The target is a transcription regulator PadR N-terminal domain-containing protein from a Candidatus Bathyarchaeota archaeon.

Target sequence: MYFNIIKELYKDDLLKIKMMKMSEMEEELVRGVIRNLSRLIILWILRQESRSGYNVLKEMQRLTEQKFHPGIVYPLLYELEDETFISGEWVRKNKRRIKRYTITEKGKELLNRLHRLFEFPMKEILHDFLSNKNS

Starting nanobody, numbered sequentially along the chain: QVQLQESGGGLVQAGGSLRLSCAASGITLSDFAAAWYRQTPGKQRERIAIIFQGGDTYYVDSVKGRFTISRDDAKNTMYLQMNSLIPEDTAVYYCNLIYFGEEYDEEFWGRGTQVTVSS

The two are predicted to dock like this:
Amino acid sequence: MYFNIIKELYKDDLLKIKMMKMSEMEEELVRGVIRNLSRLIILWILRQESRSGYNVLKEMQRLTEQKFHPGIVYPLLYELEDETFISGEWVRKNKRRIKRYTITEKGKELLNRLHRLFEFPMKEILHDFLSNKNS
Amino acid sequence: QVQLQESGGGLVQAGGSLRLSCAASGITLSDFAAAWYRQTPGKQRERIAIIFQGGDTYYVDSVKGRFTISRDDAKNTMYLQMNSLIPEDTAVYYCNLIYFGEEYDEEFWGRGTQVTVSS
Repeated sequence: MYFNIIKELYKDDLLKIKMMKMSEMEEELVRGVIRNLSRLIILWILRQESRSGYNVLKEMQRLTEQKFHPGIVYPLLYELEDETFISGEWVRKNKRRIKRYTITEKGKELLNRLHRLFEFPMKEILHDFLSNKNS
Repeated sequence: QVQLQESGGGLVQAGGSLRLSCAASGITLSDFAAAWYRQTPGKQRERIAIIFQGGDTYYVDSVKGRFTISRDDAKNTMYLQMNSLIPEDTAVYYCNLIYFGEEYDEEFWGRGTQVTVSS
């Protein structure tokens, strides 16, 4: 009885906030890892072929199974372009135009350096994650 | 015809504030991401702030904490609030609208407004 009264008086909102924070914290952790890898993912996507920013966003969503907002993806594209890891070019498409991004030689070299990171020192960690062993 | 009209520029003393406005006509602002650029003589135009349709904002380090980009889609207008101005902020400021689409992209520029910060 007393626990129900305390719960109803003011702890319902606090409990709800704690439950939301725990769930949101888990989702935020996953999003944080994907965002930190997003630059790698963008470079990998563009190494496969040149693409518009919209198509990069759609490929990121397909590959990561995460929702991406243009407000997350386009600043990364701008940063990569400003640092010359990718280049953007307006391409005429019928009566309209589209900006297509292409990975540069500098961008390919960056991607190669990041690839070597996964071979060493990250190899052991990745192997453990991908083993899918229930311990 | 799409037109972007900047206003609110001018001369201000260091430490002062200005609010730039960019009124859009011929388009619906809510379809676009909106950005402010600035350019000093002899340098390339620099994107300093961008706000996306959902309200997410991004700033270059040199203006973080001092400048605030905002949008009022109902008034078809975007703004740049500039506080704690320093002489290095002296530049021509341009508003820019970008549509990012599956089939095409579209970009519009204003004519620019001068901001001069005196010491």

All the structures and effects described here are computed predictions, evaluated where the two proteins meet, rather than measurements.

The first candidate carries D105E in CDR3. The binder's Asp105 packs against target Trp90 and Ile98, pairs backbone to backbone with Arg97, and hydrogen bonds to the Lys99 backbone. The candidate ranks better and becomes the parent. Glu105 keeps the packing and pairing but gives up the Lys99 bond. Elsewhere, binder Asp56 reaches target Gly71, and binder Tyr58 gains Tyr78 packing and a hydrogen bond to Asp82. The binder also loses links from Arg47 to Asp82, Tyr104 to Arg96 (the hydrogen bond) and Glu107 to Trp90. The longer side chain may let the whole binder settle differently, so no single contact explains the gain.

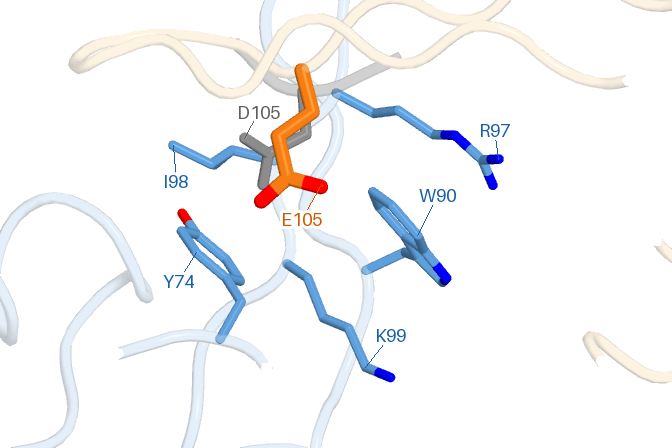
D105E near target Trp90, Arg97, Ile98 and Lys99, with the old side chain gray, the new one orange and target residues blue. In every panel, a dashed line is a polar contact in that particular model; the text goes by what most predictions agree on, which may be fewer bonds.

L29I changes a CDR1 leucine that has no consistent contact with the target. The ranking is essentially unchanged, and Leu29 stays. Isoleucine makes no steady contact either, as expected for a swap between similar hydrophobic residues away from the interface.

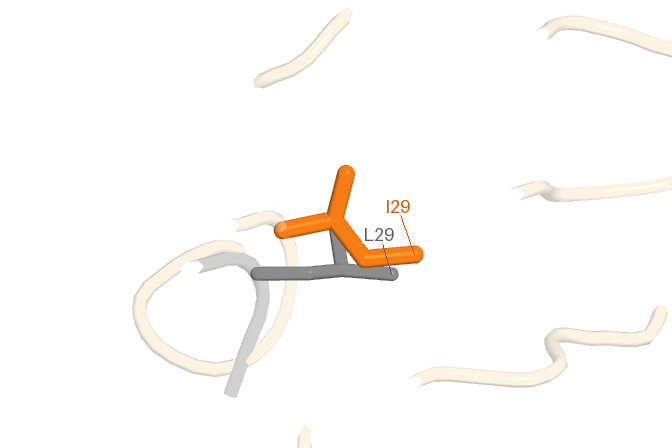
L29I, with no target residue near enough to be drawn.

Next is E102V in CDR3, where the glutamate lies against target Tyr54 and forms a salt bridge with target Lys58. Predicted affinity is lower. Valine still touches Tyr54 but has no charge to offer the lysine, so the missing salt bridge is the likely cost.

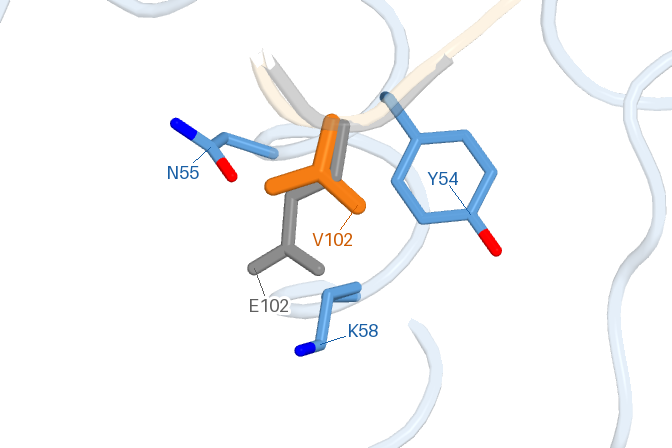
E102V beside target Tyr54, Asn55 and Lys58.

E105F replaces the parent's new glutamate, which rests on target Trp90 and Ile98 and pairs with the Arg97 backbone. This candidate is far inferior by the score. No reliable binding pose emerges, so there are no new contacts to read. An aromatic ring might seem a good partner for tryptophan, but its rigid bulk may leave the loop unable to lie along the target's strand.

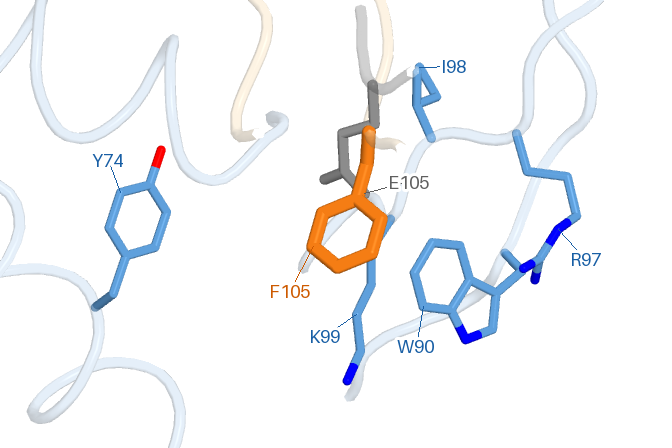
E105F among target Tyr74, Trp90, Arg97, Ile98 and Lys99.

E105Q turns the same glutamate, next to target Trp90, Arg97 and Ile98, into its neutral amide. It ranks level with the parent, which keeps Glu105. Glutamine holds the Trp90 packing and Arg97 pairing, and trades the Ile98 contact for a hydrogen bond to the Lys99 backbone. Length and shape therefore seem to matter more here than charge.

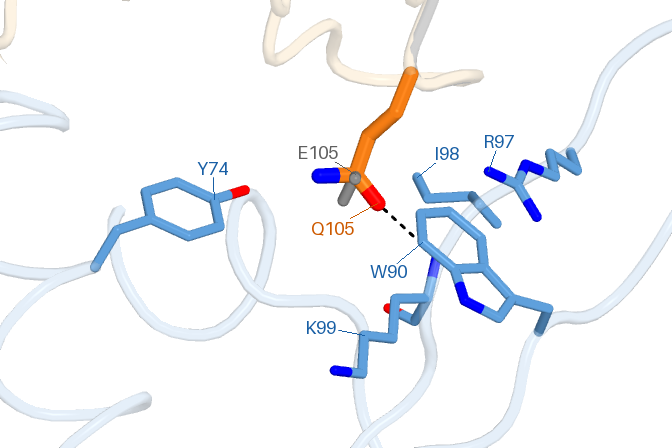
E105Q with target Tyr74, Trp90, Arg97, Ile98 and Lys99.

One residue earlier in CDR3, Y104R replaces a tyrosine that packs against target Arg96. The mutation is predicted to impair binding severely. Arg104 still lies against Arg96, and binder Glu105 even adds a hydrogen bond to target Tyr74. The trouble is probably chemical: an aromatic face suits an arginine neighbor, whereas another positive charge invites repulsion.

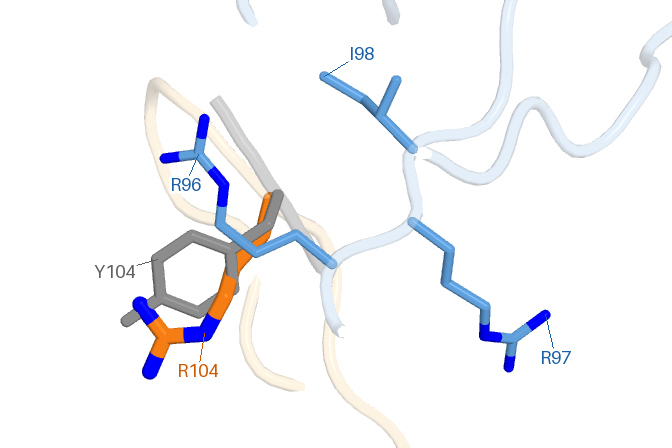
Y104R next to target Arg96, Arg97 and Ile98.

In CDR2, D56S shortens and neutralizes an aspartate that sits against target Gly71. Predicted affinity is about the same, and the mutation is not carried forward. Serine hydrogen bonds to the Gly71 backbone, apparently an even exchange for the aspartate's packing.

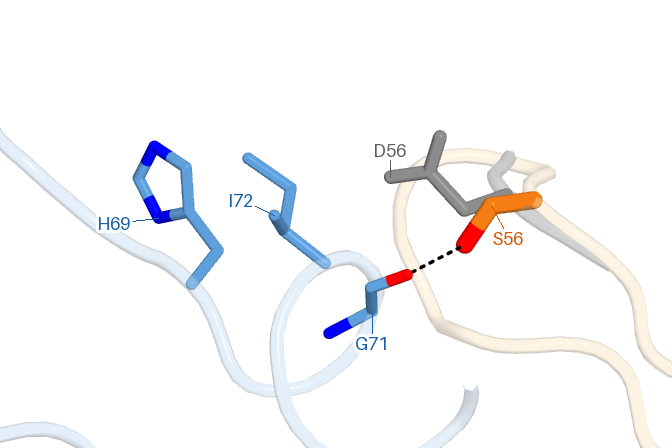
D56S near target His69, Gly71 and Ile72.

F100L swaps a CDR3 phenylalanine, which leans on target Tyr74, for an aliphatic side chain. The score does not separate candidate from parent, so Phe100 remains. Leucine makes the same contact, suggesting that this spot needs hydrophobic surface but not necessarily a ring.

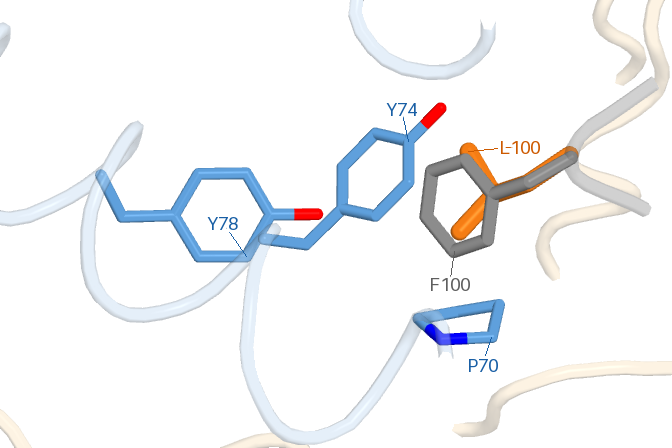
F100L facing target Pro70, Tyr74 and Tyr78.

Y104I puts a branched hydrophobic residue in place of the tyrosine lying against target Arg96. It ranks far lower, and the prediction cannot place the binder with confidence. Isoleucine adds no positive charge, so repulsion cannot be the whole story at this position. Both it and arginine lack an aromatic ring, which is plausibly what Arg96 needs.

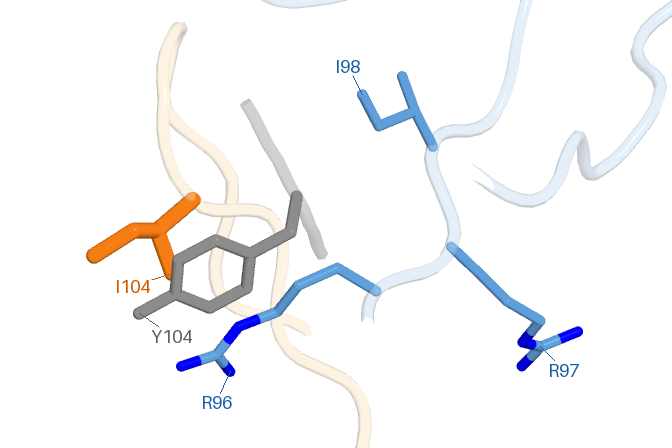
Y104I alongside target Arg96, Arg97 and Ile98.

I50L moves the branch point of a CDR2 residue that only grazes target Tyr78. This candidate ranks worse. Leu50 packs properly against Tyr78, as does binder Phe100, but binder Tyr58 loses its hold on Tyr78 and Asp82 and bonds to the Gly71 backbone instead. Binder Asp56 also leaves Gly71. The closer local fit seems to come at the expense of the neighbors.

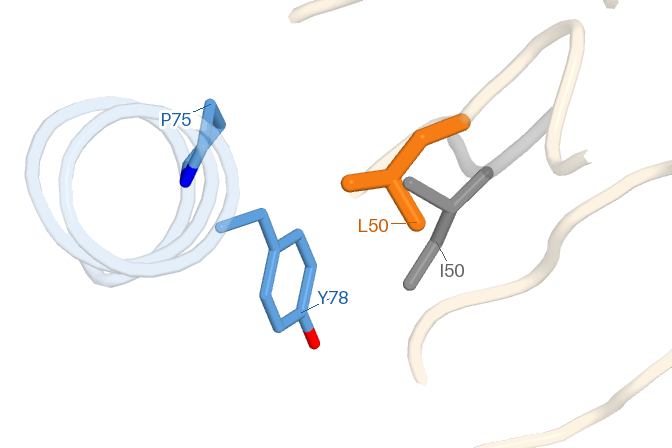
I50L near target Pro75 and Tyr78.

E103Q removes the charge from a CDR3 glutamate that just brushes target Ile98. The ranking holds steady, and the parent is retained. Glutamine is equally peripheral, and the charge appears to contribute little, unlike that of the adjacent Glu102.

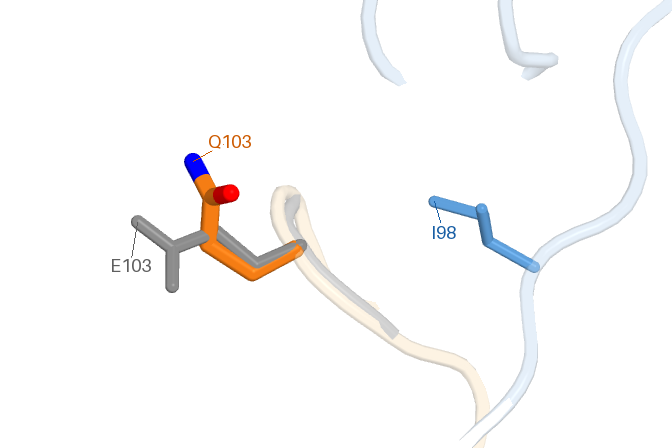
E103Q with target Ile98.

G101R introduces a long, positive side chain at a CDR3 glycine in faint contact with target Tyr54 and Ile98. Predicted affinity is much lower, and no dependable pose is found. Arginine may have too little room, or the loop may need a backbone conformation that glycine adopts most easily.

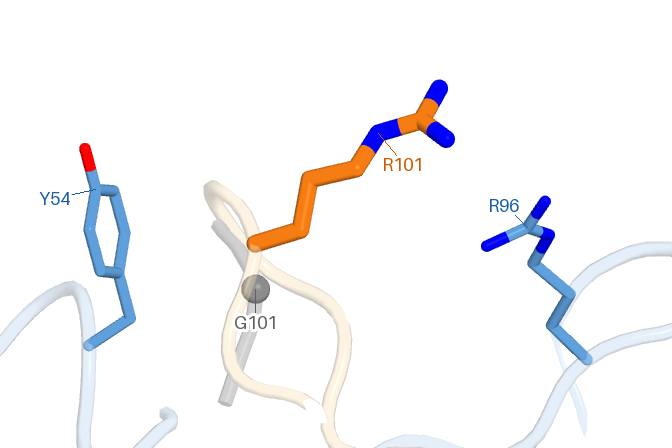
G101R near target Tyr54 and Arg96.

Y58H changes a CDR2 tyrosine that spans target Pro75, Tyr78 and Glu79 and hydrogen bonds to Asp82. It ranks about even with the parent and is not kept. Histidine retains only the Glu79 contact. Binder Phe52 moves off Pro70 and Gly71 toward Tyr78, Phe100 also reaches Tyr78, and Asp56 shifts from Gly71 to Pro75. This rearrangement may make up for what the smaller ring loses.

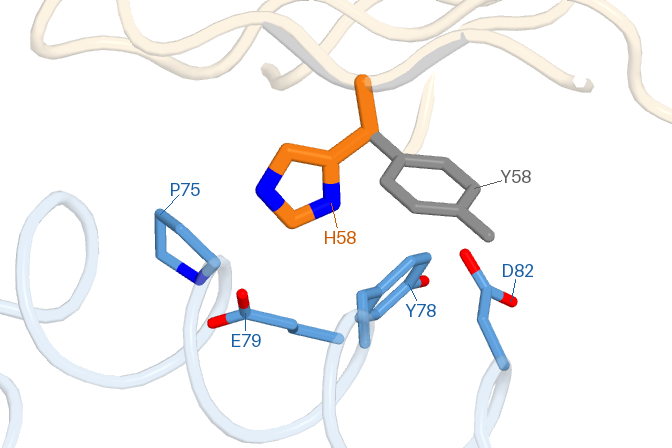
Y58H in overlaid designs, with target Pro75, Tyr78, Glu79 and Asp82.

F52W enlarges a CDR2 ring that covers target Pro70, Gly71, Tyr74 and Pro75. The candidate ranks much worse. Tryptophan keeps Pro70 and Gly71 but loses Tyr74 and Pro75. Binder Asp56 comes off Gly71, and Tyr58 loses Tyr78 and Asp82. The larger ring probably cannot seat against this helix without displacing the rest of CDR2.

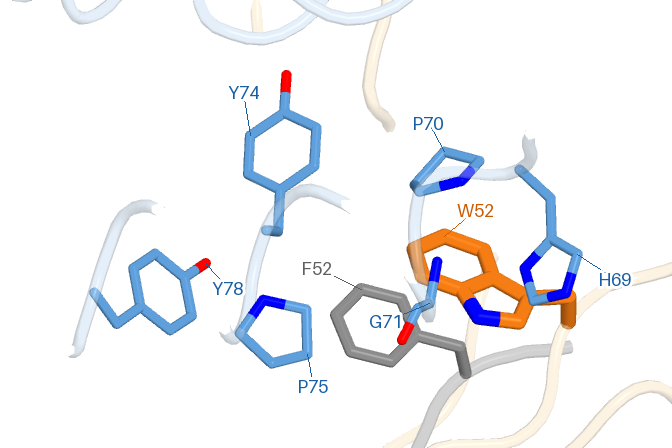
F52W with target His69, Pro70, Gly71, Tyr74, Pro75 and Tyr78.

G101N places a modest, neutral side chain on the glycine that skims target Tyr54 and Ile98. It is predicted to impair binding heavily. Asparagine makes the same faint contacts, so these do not explain the drop. Taken with the arginine result, it suggests that the loop depends on glycine's backbone freedom or lack of bulk.

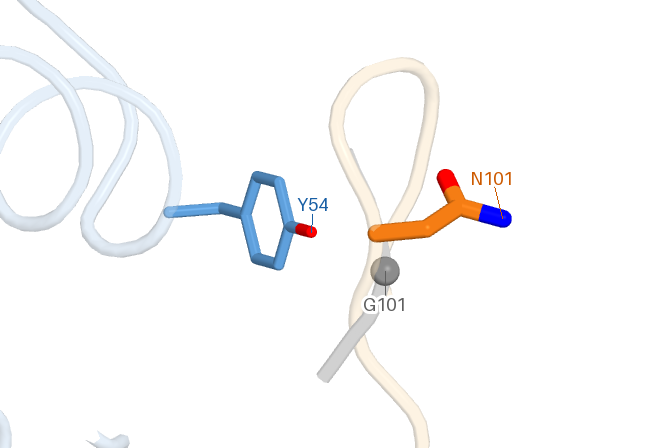
G101N beside target Tyr54.

F52R puts a charged residue where the phenylalanine rests on target Pro70, Gly71, Tyr74 and Pro75. By the score it is greatly inferior, and the model settles on no trustworthy pose. That patch is largely nonpolar, so an arginine would likely lose the ring's packing and find little to compensate its charge.

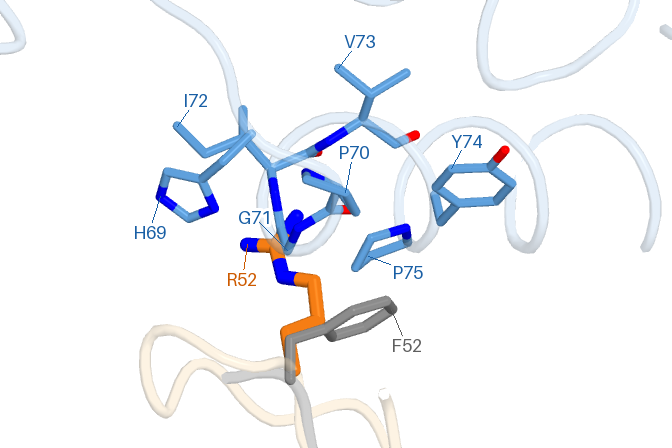
F52R in overlaid designs, with the target stretch from His69 to Pro75.

F52L keeps that position hydrophobic but removes the ring lying over target Pro70, Gly71, Tyr74 and Pro75. Predicted affinity falls sharply. The binder shifts, leaving Leu52 against target His69, while binder Asp56 loses Gly71 and Tyr58 loses Tyr78 and Asp82. Hydrophobicity alone seems insufficient here, in contrast to position 100. All the replacements point to a need for phenylalanine's particular size and flat shape.

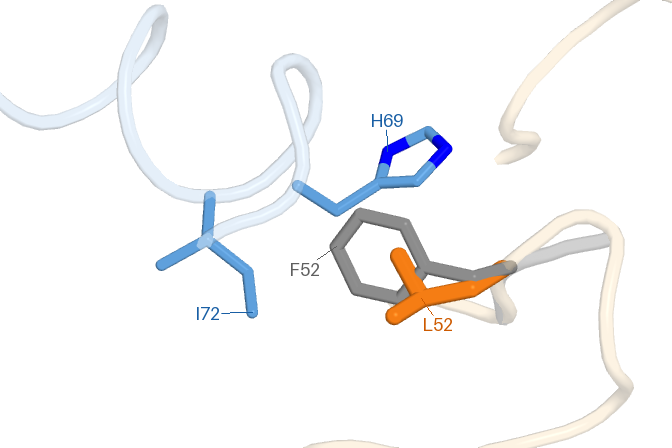
F52L in overlaid designs, with target His69 and Ile72.

Y58M substitutes a flexible, nonpolar chain for the tyrosine that touches target Pro75, Tyr78 and Glu79 and hydrogen bonds to Asp82. The candidate is superior by the score and becomes the parent. Methionine packs along Tyr78, Glu79 and Asp82 without the hydrogen bond. Binder Asp56 leaves Gly71 and forms a salt bridge with target Arg35, Gln53 meets Gly71, and Phe52 trades Pro70 and Gly71 for Tyr78. Phe52 moved similarly with histidine at 58, without a gain, so the methionine's broader packing and the new salt bridge are the likelier reasons.

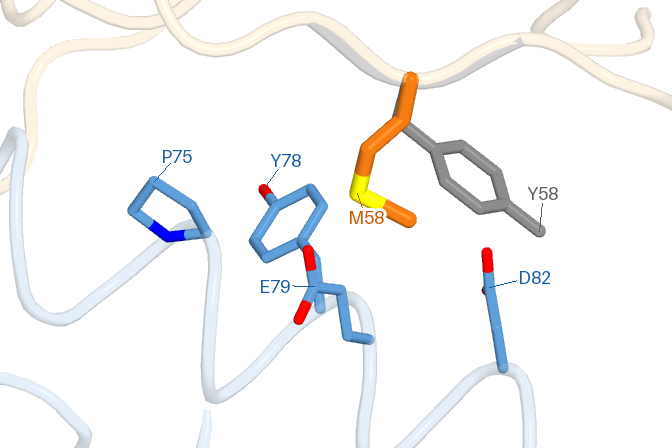
Y58M in overlaid designs, with target Pro75, Tyr78, Glu79 and Asp82.

The best design overall combines D105E and Y58M. It ranks far higher than the starting nanobody, and its interface is predicted with confidence.

Final sequence: QVQLQESGGGLVQAGGSLRLSCAASGITLSDFAAAWYRQTPGKQRERIAIIFQGGDTMYVDSVKGRFTISRDDAKNTMYLQMNSLIPEDTAVYYCNLIYFGEEYEEEFWGRGTQVTVSS

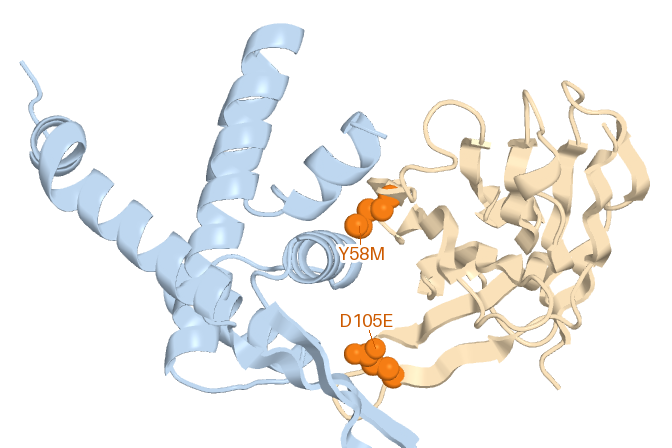
The final complex, with the target pale blue, the binder pale orange and the side chains that differ from the start as orange spheres.

For this target, the predictions favor a binder that covers the helix around Tyr74, Pro75 and Tyr78 with hydrophobic side chains. Phenylalanine is strongly preferred at binder position 52, while position 100 accepts phenylalanine or leucine. Binder Arg47 and Ile50 also pack on Tyr78, with isoleucine preferred over leucine at 50. Methionine at 58 extends the coverage to target Glu79 and Asp82, and ranks above tyrosine despite giving up a hydrogen bond.

Along the target's strands, the predictions favor an aromatic residue at binder position 104, against Arg96, and a slender polar one at 105. Glutamate or glutamine there can lie on Trp90 while the backbone pairs with Arg97. Acidic binder residues meet the surrounding positive charges: Glu102 with Lys58, Asp56 with Arg35 and Glu107 with Arg97. Only the Glu102 bridge is tested by removal, since serine matched Asp56 before its bridge formed. Positions 29 and 103 tolerate conservative swaps.

The changes to avoid are replacing Gly101, resizing or charging Phe52, removing the ring at 104, putting a bulky ring at 105, and stripping the acid from 102. An added local contact is not enough to raise predicted affinity, because the neighboring residues may lose their own contacts as the binder adjusts.